# Editing a nanobody against a bacterial HNH endonuclease

The starting design was a 124-residue nanobody that sat across the N-terminal loop and a helical surface of its target, a bacterial HNH endonuclease. All structures and outcomes here were computed, and none was checked by experiment.

Target sequence: MNNTNFCPLCKRPLPEKPSKHHLIPRTFKGKDVVLLHRVCHRQIHATFTERELLNYYNTIEHILESENIQKFLKWIKDKPPDFHVRTRNTSVKKNKG

Starting nanobody: QVQLVESGGGLVQPGGSLRLSCAASGFSLEFFDMGWFRQDPGKEREFVAALIGLTGSTAYADSVKGRFTISRDNAKNTLYLQMNNPKPEDTAVYYCARDYIFRDLSSPENYAYWGQGTQVTVSS

Predicted structure:
Amino acid sequence: MNNTNFCPLCKRPLPEKPSKHHLIPRTFKGKDVVLLHRVCHRQIHATFTERELLNYYNTIEHILESENIQKFLKWIKDKPPDFHVRTRNTSVKKNKG
Amino acid sequence: QVQLVESGGGLVQPGGSLRLSCAASGFSLEFFDMGWFRQDPGKEREFVAALIGLTGSTAYADSVKGRFTISRDNAKNTLYLQMNNPKPEDTAVYYCARDYIFRDLSSPENYAYWGQGTQVTVSS
């Protein structure tokens, strides 16, 4: 069962230009990436600070333990693979960390 | 603590049926990808079936398609393997496992947590 064309978070098929997420934040020299939908990638950064990503949420497995992530996944699982949520507050993520 | 405890193994006649259970604790089974594997002594673990937690999508080894069914009950936090029409070659220790790398669910290397196993013996 080959899952390379699927988002490891929401399990929907990936788009042609998926978003790259560094499992260990780039600020801390992380090099391992997973490919996600943009909306899934945004949800991770909306849920966890960079310090939290470094210290525990540095695998998809650990990210999936979060109740916030689980609530998001119940909502997104039935959306089309190209579903996009417009957001106007990208600067809020800088203030979480 | 993540724990997986298999049960329901035993002796079964060819053409009969048996249902294996895997009780999960320490995590909500609904959001995690799970697999059933089996192993003969001296051999590598063989993929049997997988279930993608979020979607409920399933996959099966060719040798068990149409005979075995993977399912779950999220309220009981339990994974199942229904074994219909078992054959002598299905005799093995059966393991449930939780995926930790979403790449190839048929590869045991991608599973970090394993149960202790339950013996299934199919005899004439």

Numbering runs sequentially along each chain, without an antibody scheme. In the first binding loop, CDR1, Phe31 lay against target Gln70, Leu73 and Lys74, and Phe32 against target Glu61, Leu64 and Glu65. Leu54 in CDR2 spanned the target's loop and helical surface. In CDR3, Arg98 paired with target Glu61, Phe102 nestled against the target's loop, and residues 103 to 105 followed its N-terminus.

## Design 1

The nanobody received threonine in place of Asp33 and phenylalanine in place of Leu105. Asp33, in CDR1, had formed a salt bridge with target Lys11, while Leu105 had held target Met1 through packing and a backbone hydrogen bond.

The variant seemed, in the prediction, to bind less strongly than the baseline, the best design so far. No reliable pose emerged. Lost charge pairing or extra bulk at 105 may have been responsible.

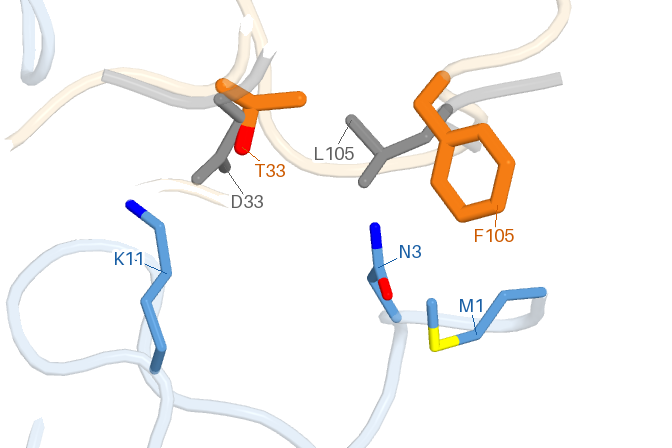
Phe105 and Thr33 near target Met1, Asn3 and Lys11, with old side chains gray, new ones orange and target residues blue. Dashes in these pictures mark polar contacts in a single prediction; only those that persist from model to model count as bonds in the text.

## Design 2

This design had tyrosine in place of Phe32 and glutamine in place of Tyr113. Phe32 had rested on target Glu61, Leu64 and Glu65; Tyr113, in CDR3, had grazed that same Glu61.

For predicted binding, the edits were highly detrimental, and the pose was uncertain. Burying tyrosine's hydroxyl may have been costly, though neither edit was tested alone.

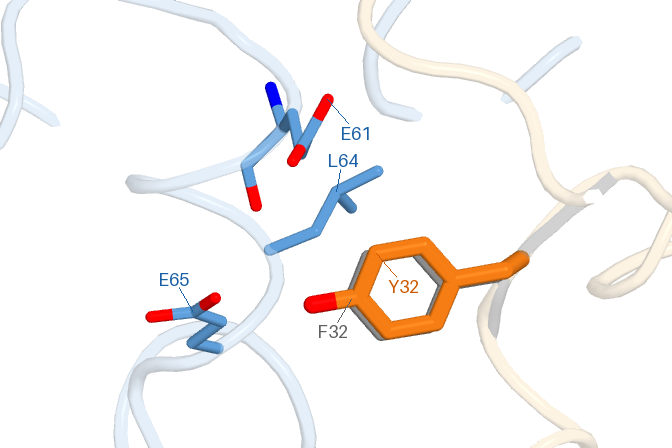
Tyr32 overlaid on the earlier pose, beside target Glu61, Leu64 and Glu65.

## Design 3

Serine went in place of Ala59 in CDR2, and glycine in place of Ala112 in CDR3. The first alanine had leaned on target Met1, and the second had brushed target Glu61.

According to the prediction, the nanobody was about as good as before at holding the target, and the baseline stayed. Ser59 still met target Met1, while Gly112 made no lasting contact, suggesting that little had been disturbed.

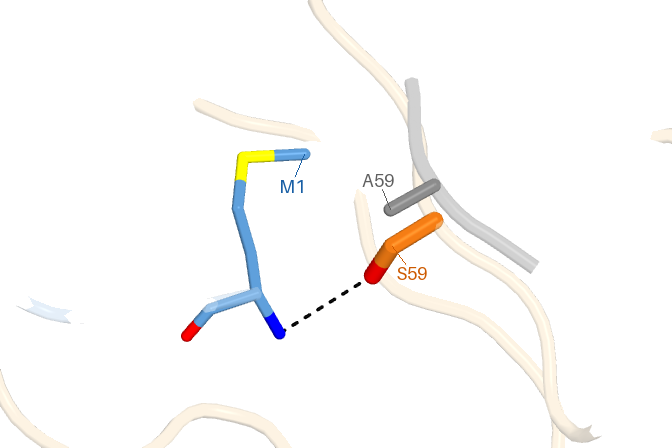
Serine in place of Ala59, beside target Met1.

## Design 4

CDR2 took valine in place of Ile52 and glutamate in place of Leu54. Both old residues had touched target Lys11, and Leu54 had also reached target Cys10, Leu73 and Lys77.

Next to the baseline, this variant was predicted to bind far worse, with no dependable pose. Despite the nearby lysines, a carboxylate probably suited the nonpolar surface around target Leu73 poorly.

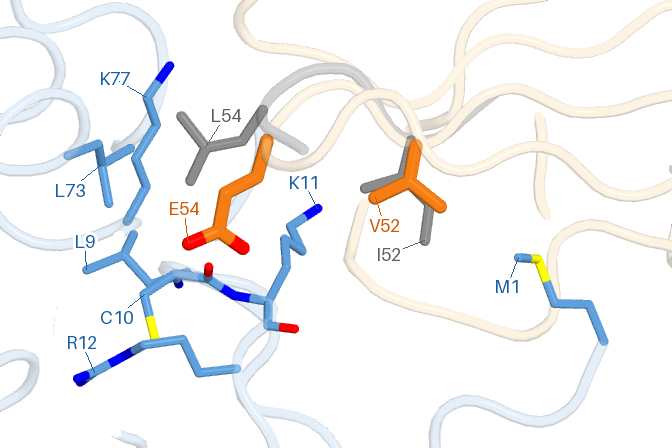
Glu54 and Val52 overlaid on the earlier pose, near target Cys10, Lys11, Leu73 and Lys77.

## Design 5

The edits were threonine in place of Asp33, phenylalanine in place of Ile52 and, in CDR3, glutamate in place of Asp99. Asp33 and Ile52 had both engaged target Lys11, while Asp99 had skimmed target Glu61.

Following these edits, the complex showed improved predicted binding, and this design became the baseline. Glu99 now formed the salt bridge to target Lys11, which Thr33 hardly reached. Phe52 packed against target Phe6, Arg103 gained a hydrogen bond to target Asn3, and Leu54 lost its packing on target Cys10. Glutamate's longer reach plausibly made Asp33 dispensable, a compensation absent from design 1, but the three edits shared the credit.

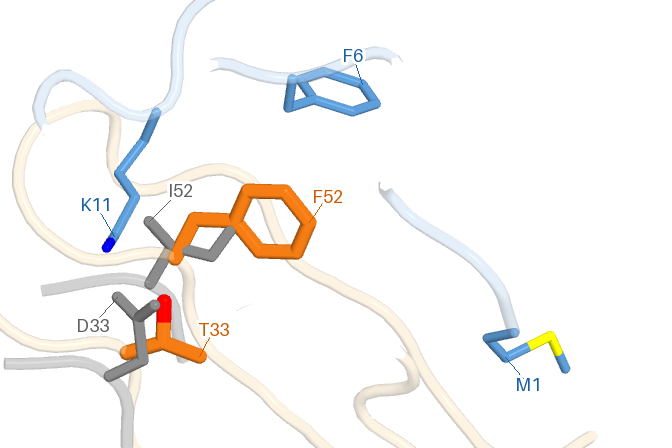
Phe52 and Thr33 with target Met1, Phe6 and Lys11.

## Design 6

Proline went in place of Phe32, and alanine in place of both Leu54 and Glu99. The first two had covered the helical surface, including target Leu64 and Leu73, and Glu99 had paired with target Lys11.

The modelled variant appeared to bind far less strongly than the baseline and could not be placed reliably. Removing two large hydrophobic side chains and a salt bridge probably took away too much.

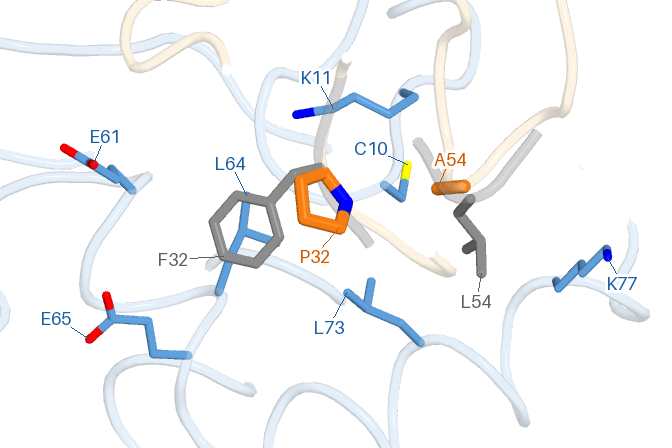
Ala54 and Pro32 overlaid on the earlier pose, near target Leu64, Leu73 and Lys77.

## Design 7

CDR3 received valine in place of Leu105 and asparagine in place of Ala112. Leu105 had bonded to the backbone of target Met1 and packed against target Asn3; Ala112 had scarcely reached target Glu61.

For predicted binding, the pair was beneficial, and both edits joined the baseline. Val105 kept the backbone bond and added one from its own backbone to target Asn3, while Asn112 hydrogen-bonded to target Glu61. Phe102 and Ser106 gained hydrogen bonds to target Asn3 and Met1, respectively, and Leu54 regained target Cys10. The smaller valine may have let CDR3 settle closer while asparagine supplied a donor that alanine's side chain lacked.

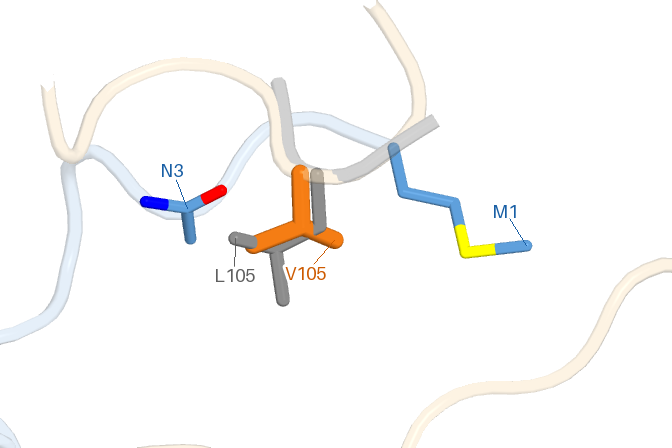
Valine in place of Leu105, with target Met1 and Asn3.

## Design 8

This design carried tyrosine in place of Glu30 and asparagine in place of Arg98. Glu30, in CDR1, had lightly touched target Lys74 and Lys77, whereas Arg98 had formed salt bridges with target Glu61 and Glu65.

The prediction made this nanobody much worse at holding the target and left its pose unresolved. A short, neutral asparagine probably could not replace arginine between two carboxylates.

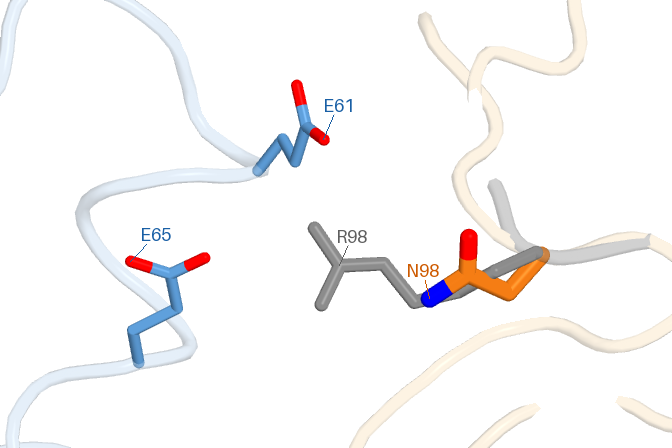
Asn98 overlaid on the earlier pose, near target Glu61 and Glu65.

## Design 9

Threonine went in place of Phe102, and glutamine in place of Arg103. Phe102 had fitted against target Asn3, Phe6, Cys7, Pro8 and Lys11, and both residues had bonded to target Asn3 through their backbones.

Compared with the baseline, the variant was expected to bind far worse. Thr102 packed only against target Pro8, and Gln103 merely grazed target Met1. Glu99 lost its salt bridge, and Asp104 lost its hold on target Met1, suggesting that the ring had helped position the whole loop.

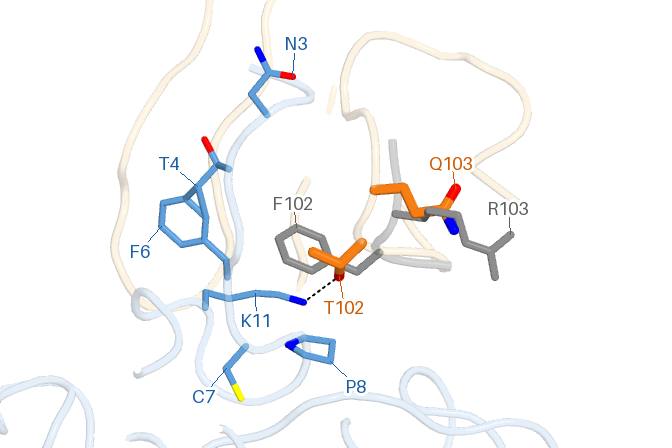
Thr102 and Gln103 with target Asn3, Phe6, Cys7, Pro8 and Lys11.

## Design 10

The edits were tyrosine in place of Leu54 and tryptophan in place of Asp104. Leu54 had contacted target Cys10, Leu73 and Lys77, and Asp104 had hydrogen-bonded to target Met1 and Asn3.

After these edits, computed binding was severely impaired. Tyr54 traded target Cys10 for Lys74. Trp104 lay against target Met1 and Asn2 but lacked the hydrogen bond to the former, and Phe102 lost its bond to target Asn3. The larger rings apparently found surface at the expense of more specific contacts.

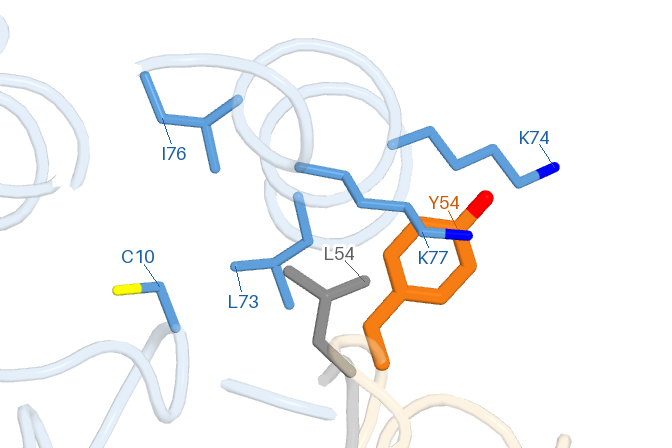
Tyr54 among target Cys10, Leu73, Lys74 and Lys77.

## Design 11

Arginine went in place of Ser28 in CDR1, and alanine in place of Ser106 in CDR3. Ser28 had brushed target Gln70, while Ser106 had rested on target Met1 and bonded to its backbone.

It seemed from the model that the variant bound far less strongly than the baseline, with no trustworthy pose. Losing the Ser106 hydroxyl was a plausible cause, although the added arginine could also have interfered.

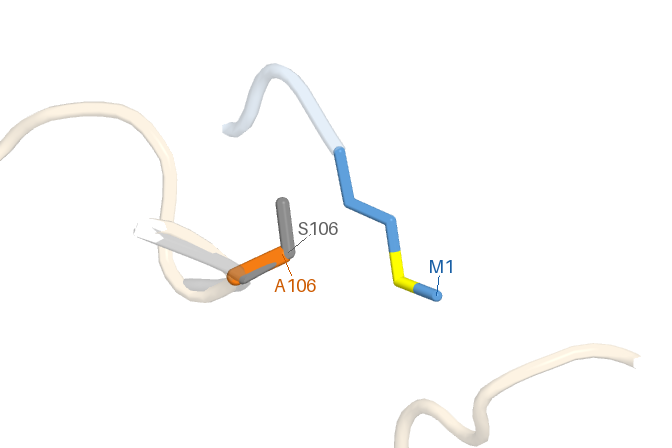
Ala106 overlaid on the earlier pose, beside target Met1.

## Design 12

This design combined asparagine in place of Ser28, tyrosine in place of Leu54 and alanine in place of Tyr113. Leu54 had linked target Cys10 to the helical surface; Ser28 and Tyr113 had only skimmed target Gln70 and Glu61, respectively.

For modelled binding, the combination was strongly detrimental. Asn28 remained peripheral, Ala113 had no steady contact, and Tyr54 again exchanged target Cys10 for Lys74. Nanobody Tyr100 gained packing on target Glu61, but Glu99 lost its salt bridge. The repeat suggested that tyrosine fitted poorly at 54, without isolating it.

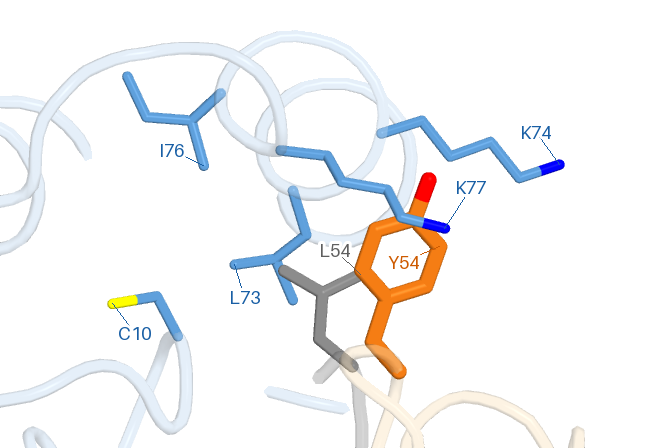
Tyrosine in place of Leu54, with target Cys10, Leu73, Lys74 and Lys77.

## Design 13

Serine went in place of both Glu99 and Asp104, and phenylalanine in place of Val105. Glu99 had paired with target Lys11, and the other two had bonded to target Met1 and Asn3.

According to the prediction, the nanobody became far worse at holding the target, and its placement was uncertain. The edits removed the salt-bridging carboxylate and may also have crowded the target's N-terminus.

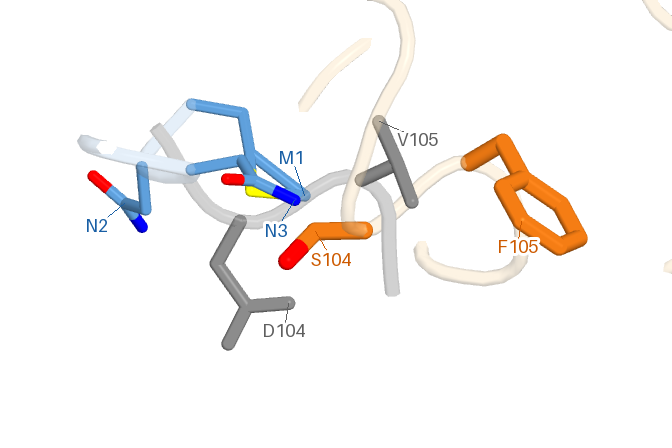
Ser104 and Phe105 with target Met1, Asn2 and Asn3.

## Design 14

CDR3 took leucine in place of Phe102 and phenylalanine in place of Val105. Phe102 had packed broadly around target Phe6 and Pro8, while the Val105 backbone had held target Met1 and Asn3.

Beside the baseline, this variant was computed to bind far worse and had no reliable pose. Both positions stayed hydrophobic, so shape probably mattered at one or both.

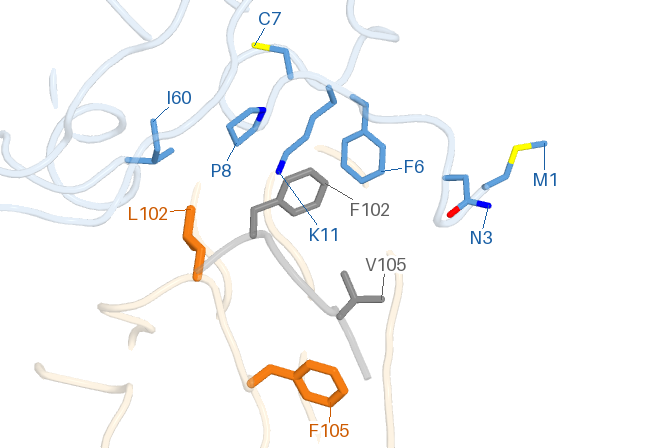
Leu102 and Phe105 with target Met1, Asn3, Phe6 and Pro8.

## Design 15

The edits were arginine in place of Gly53 and tyrosine in place of both Phe102 and Arg103. Gly53, in CDR2, had grazed target Lys11; the others had gripped the loop around target Asn3.

Following the edits, predicted binding fell sharply, leaving no clear pose. Arginine near a lysine, or a hydroxyl in the snug Phe102 site, could each have been costly.

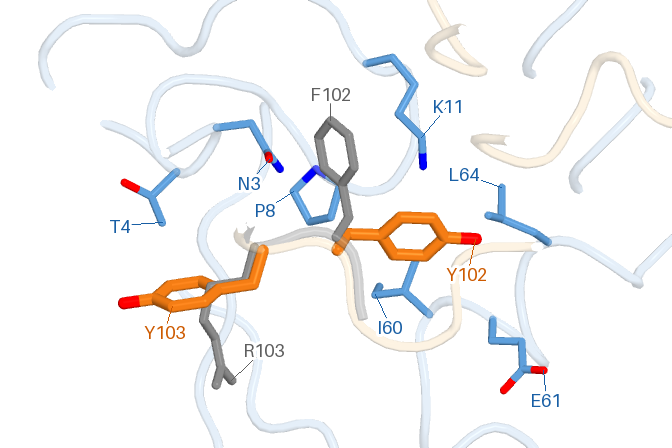
Tyr102 and Tyr103 overlaid on the earlier pose, near target Asn3, Pro8 and Lys11.

## Design 16

This design had aspartate in place of Thr55, glycine in place of Ala59 and tyrosine in place of Asn112. Thr55, in CDR2, had leaned on target Lys11 and Arg12, Ala59 had brushed target Met1, and Asn112 had bonded to target Glu61.

The variant appeared, as modelled, to bind much less strongly than the baseline. With the pose unresolved, contacts could not explain why, but an acid near two basic residues evidently did not rescue the combination.

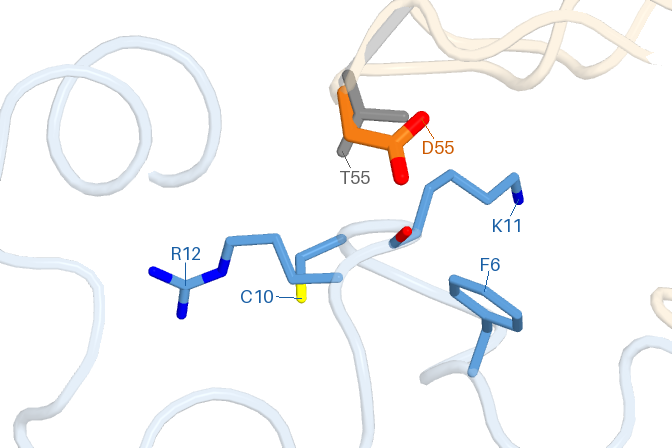
Asp55 overlaid on the earlier pose, near target Lys11 and Arg12.

## Design 17

Asparagine went in place of Glu99, and tyrosine in place of Asn112. The old residues had been polar partners for target Lys11 and Glu61, respectively.

For expected binding, these edits were very detrimental, and no dependable pose emerged. Neutral asparagine could not keep the salt bridge, and tyrosine was probably too large to reproduce the hydrogen bond.

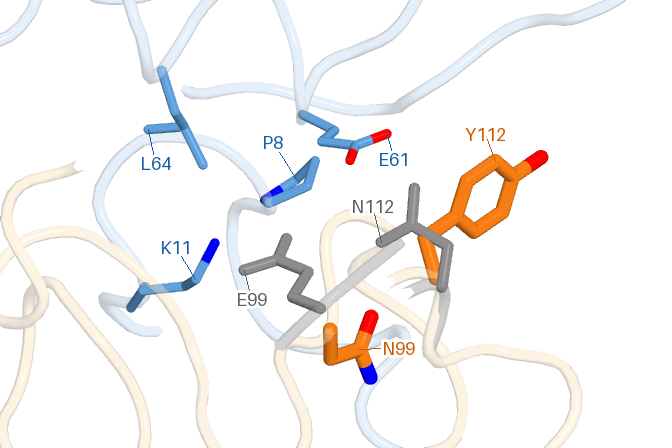
Asn99 and Tyr112 overlaid on the earlier pose, near target Lys11 and Glu61.

## Design 18

The nanobody received tryptophan in place of Phe31 and threonine in place of Leu54. Both old residues had packed against target Leu73 and its neighbours.

By the prediction, the variant was far worse at holding the target, and its pose was uncertain. Enlarging one side chain while making the other smaller and more polar may have spoiled their shared fit.

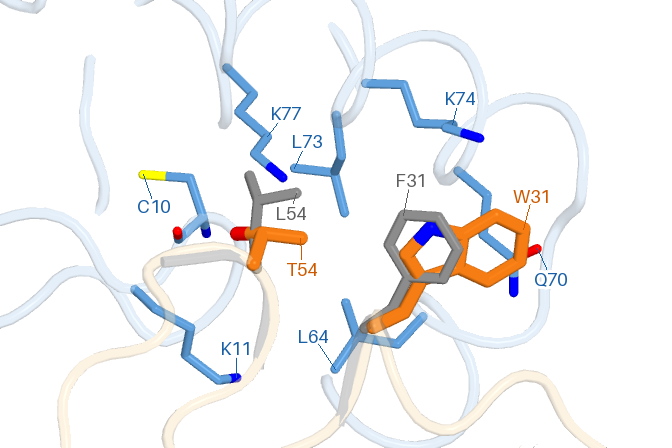
Trp31 and Thr54 overlaid on the earlier pose, near target Gln70, Leu73, Lys74 and Lys77.

## What the target wants from a binder

Design 7 was the best overall, with a confidently modelled interface and far better predicted binding than the start. It carried Thr33, Phe52 and Glu99 from design 5, plus Val105 and Asn112.

Final nanobody: QVQLVESGGGLVQPGGSLRLSCAASGFSLEFFTMGWFRQDPGKEREFVAALFGLTGSTAYADSVKGRFTISRDNAKNTLYLQMNNPKPEDTAVYYCAREYIFRDVSSPENYNYWGQGTQVTVSS

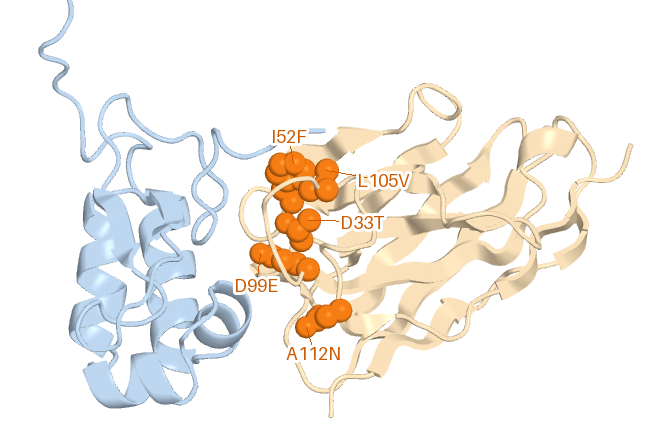
The final complex, with the target pale blue, the nanobody pale orange and side chains that differ from the start as orange spheres.

The predictions favored closely fitted hydrophobic side chains: phenylalanines at nanobody positions 31 and 32 on the helical surface, leucine at 54 between target Cys10 and Leu73, and phenylalanine at 102 against the N-terminal loop. They also favored polar partners for the target's charges, with Glu99 meeting target Lys11, Arg98 meeting target Glu61 and Glu65, and Asn112 sharing that Glu61. Nanobody residues 102 to 106 supplied hydrogen bonds to target Met1 and Asn3, with compact aspartate, valine and serine at 104 to 106.

The predictions disfavored designs with phenylalanine at 105, tyrosine at 112, neutral residues at 98 or 99, or any replacement tried at 31, 32, 54 or 102. Because edits always came in groups, these preferences remained inferences. Together they pointed to keeping the hydrophobic anchors and adding polar partners of suitable reach around them.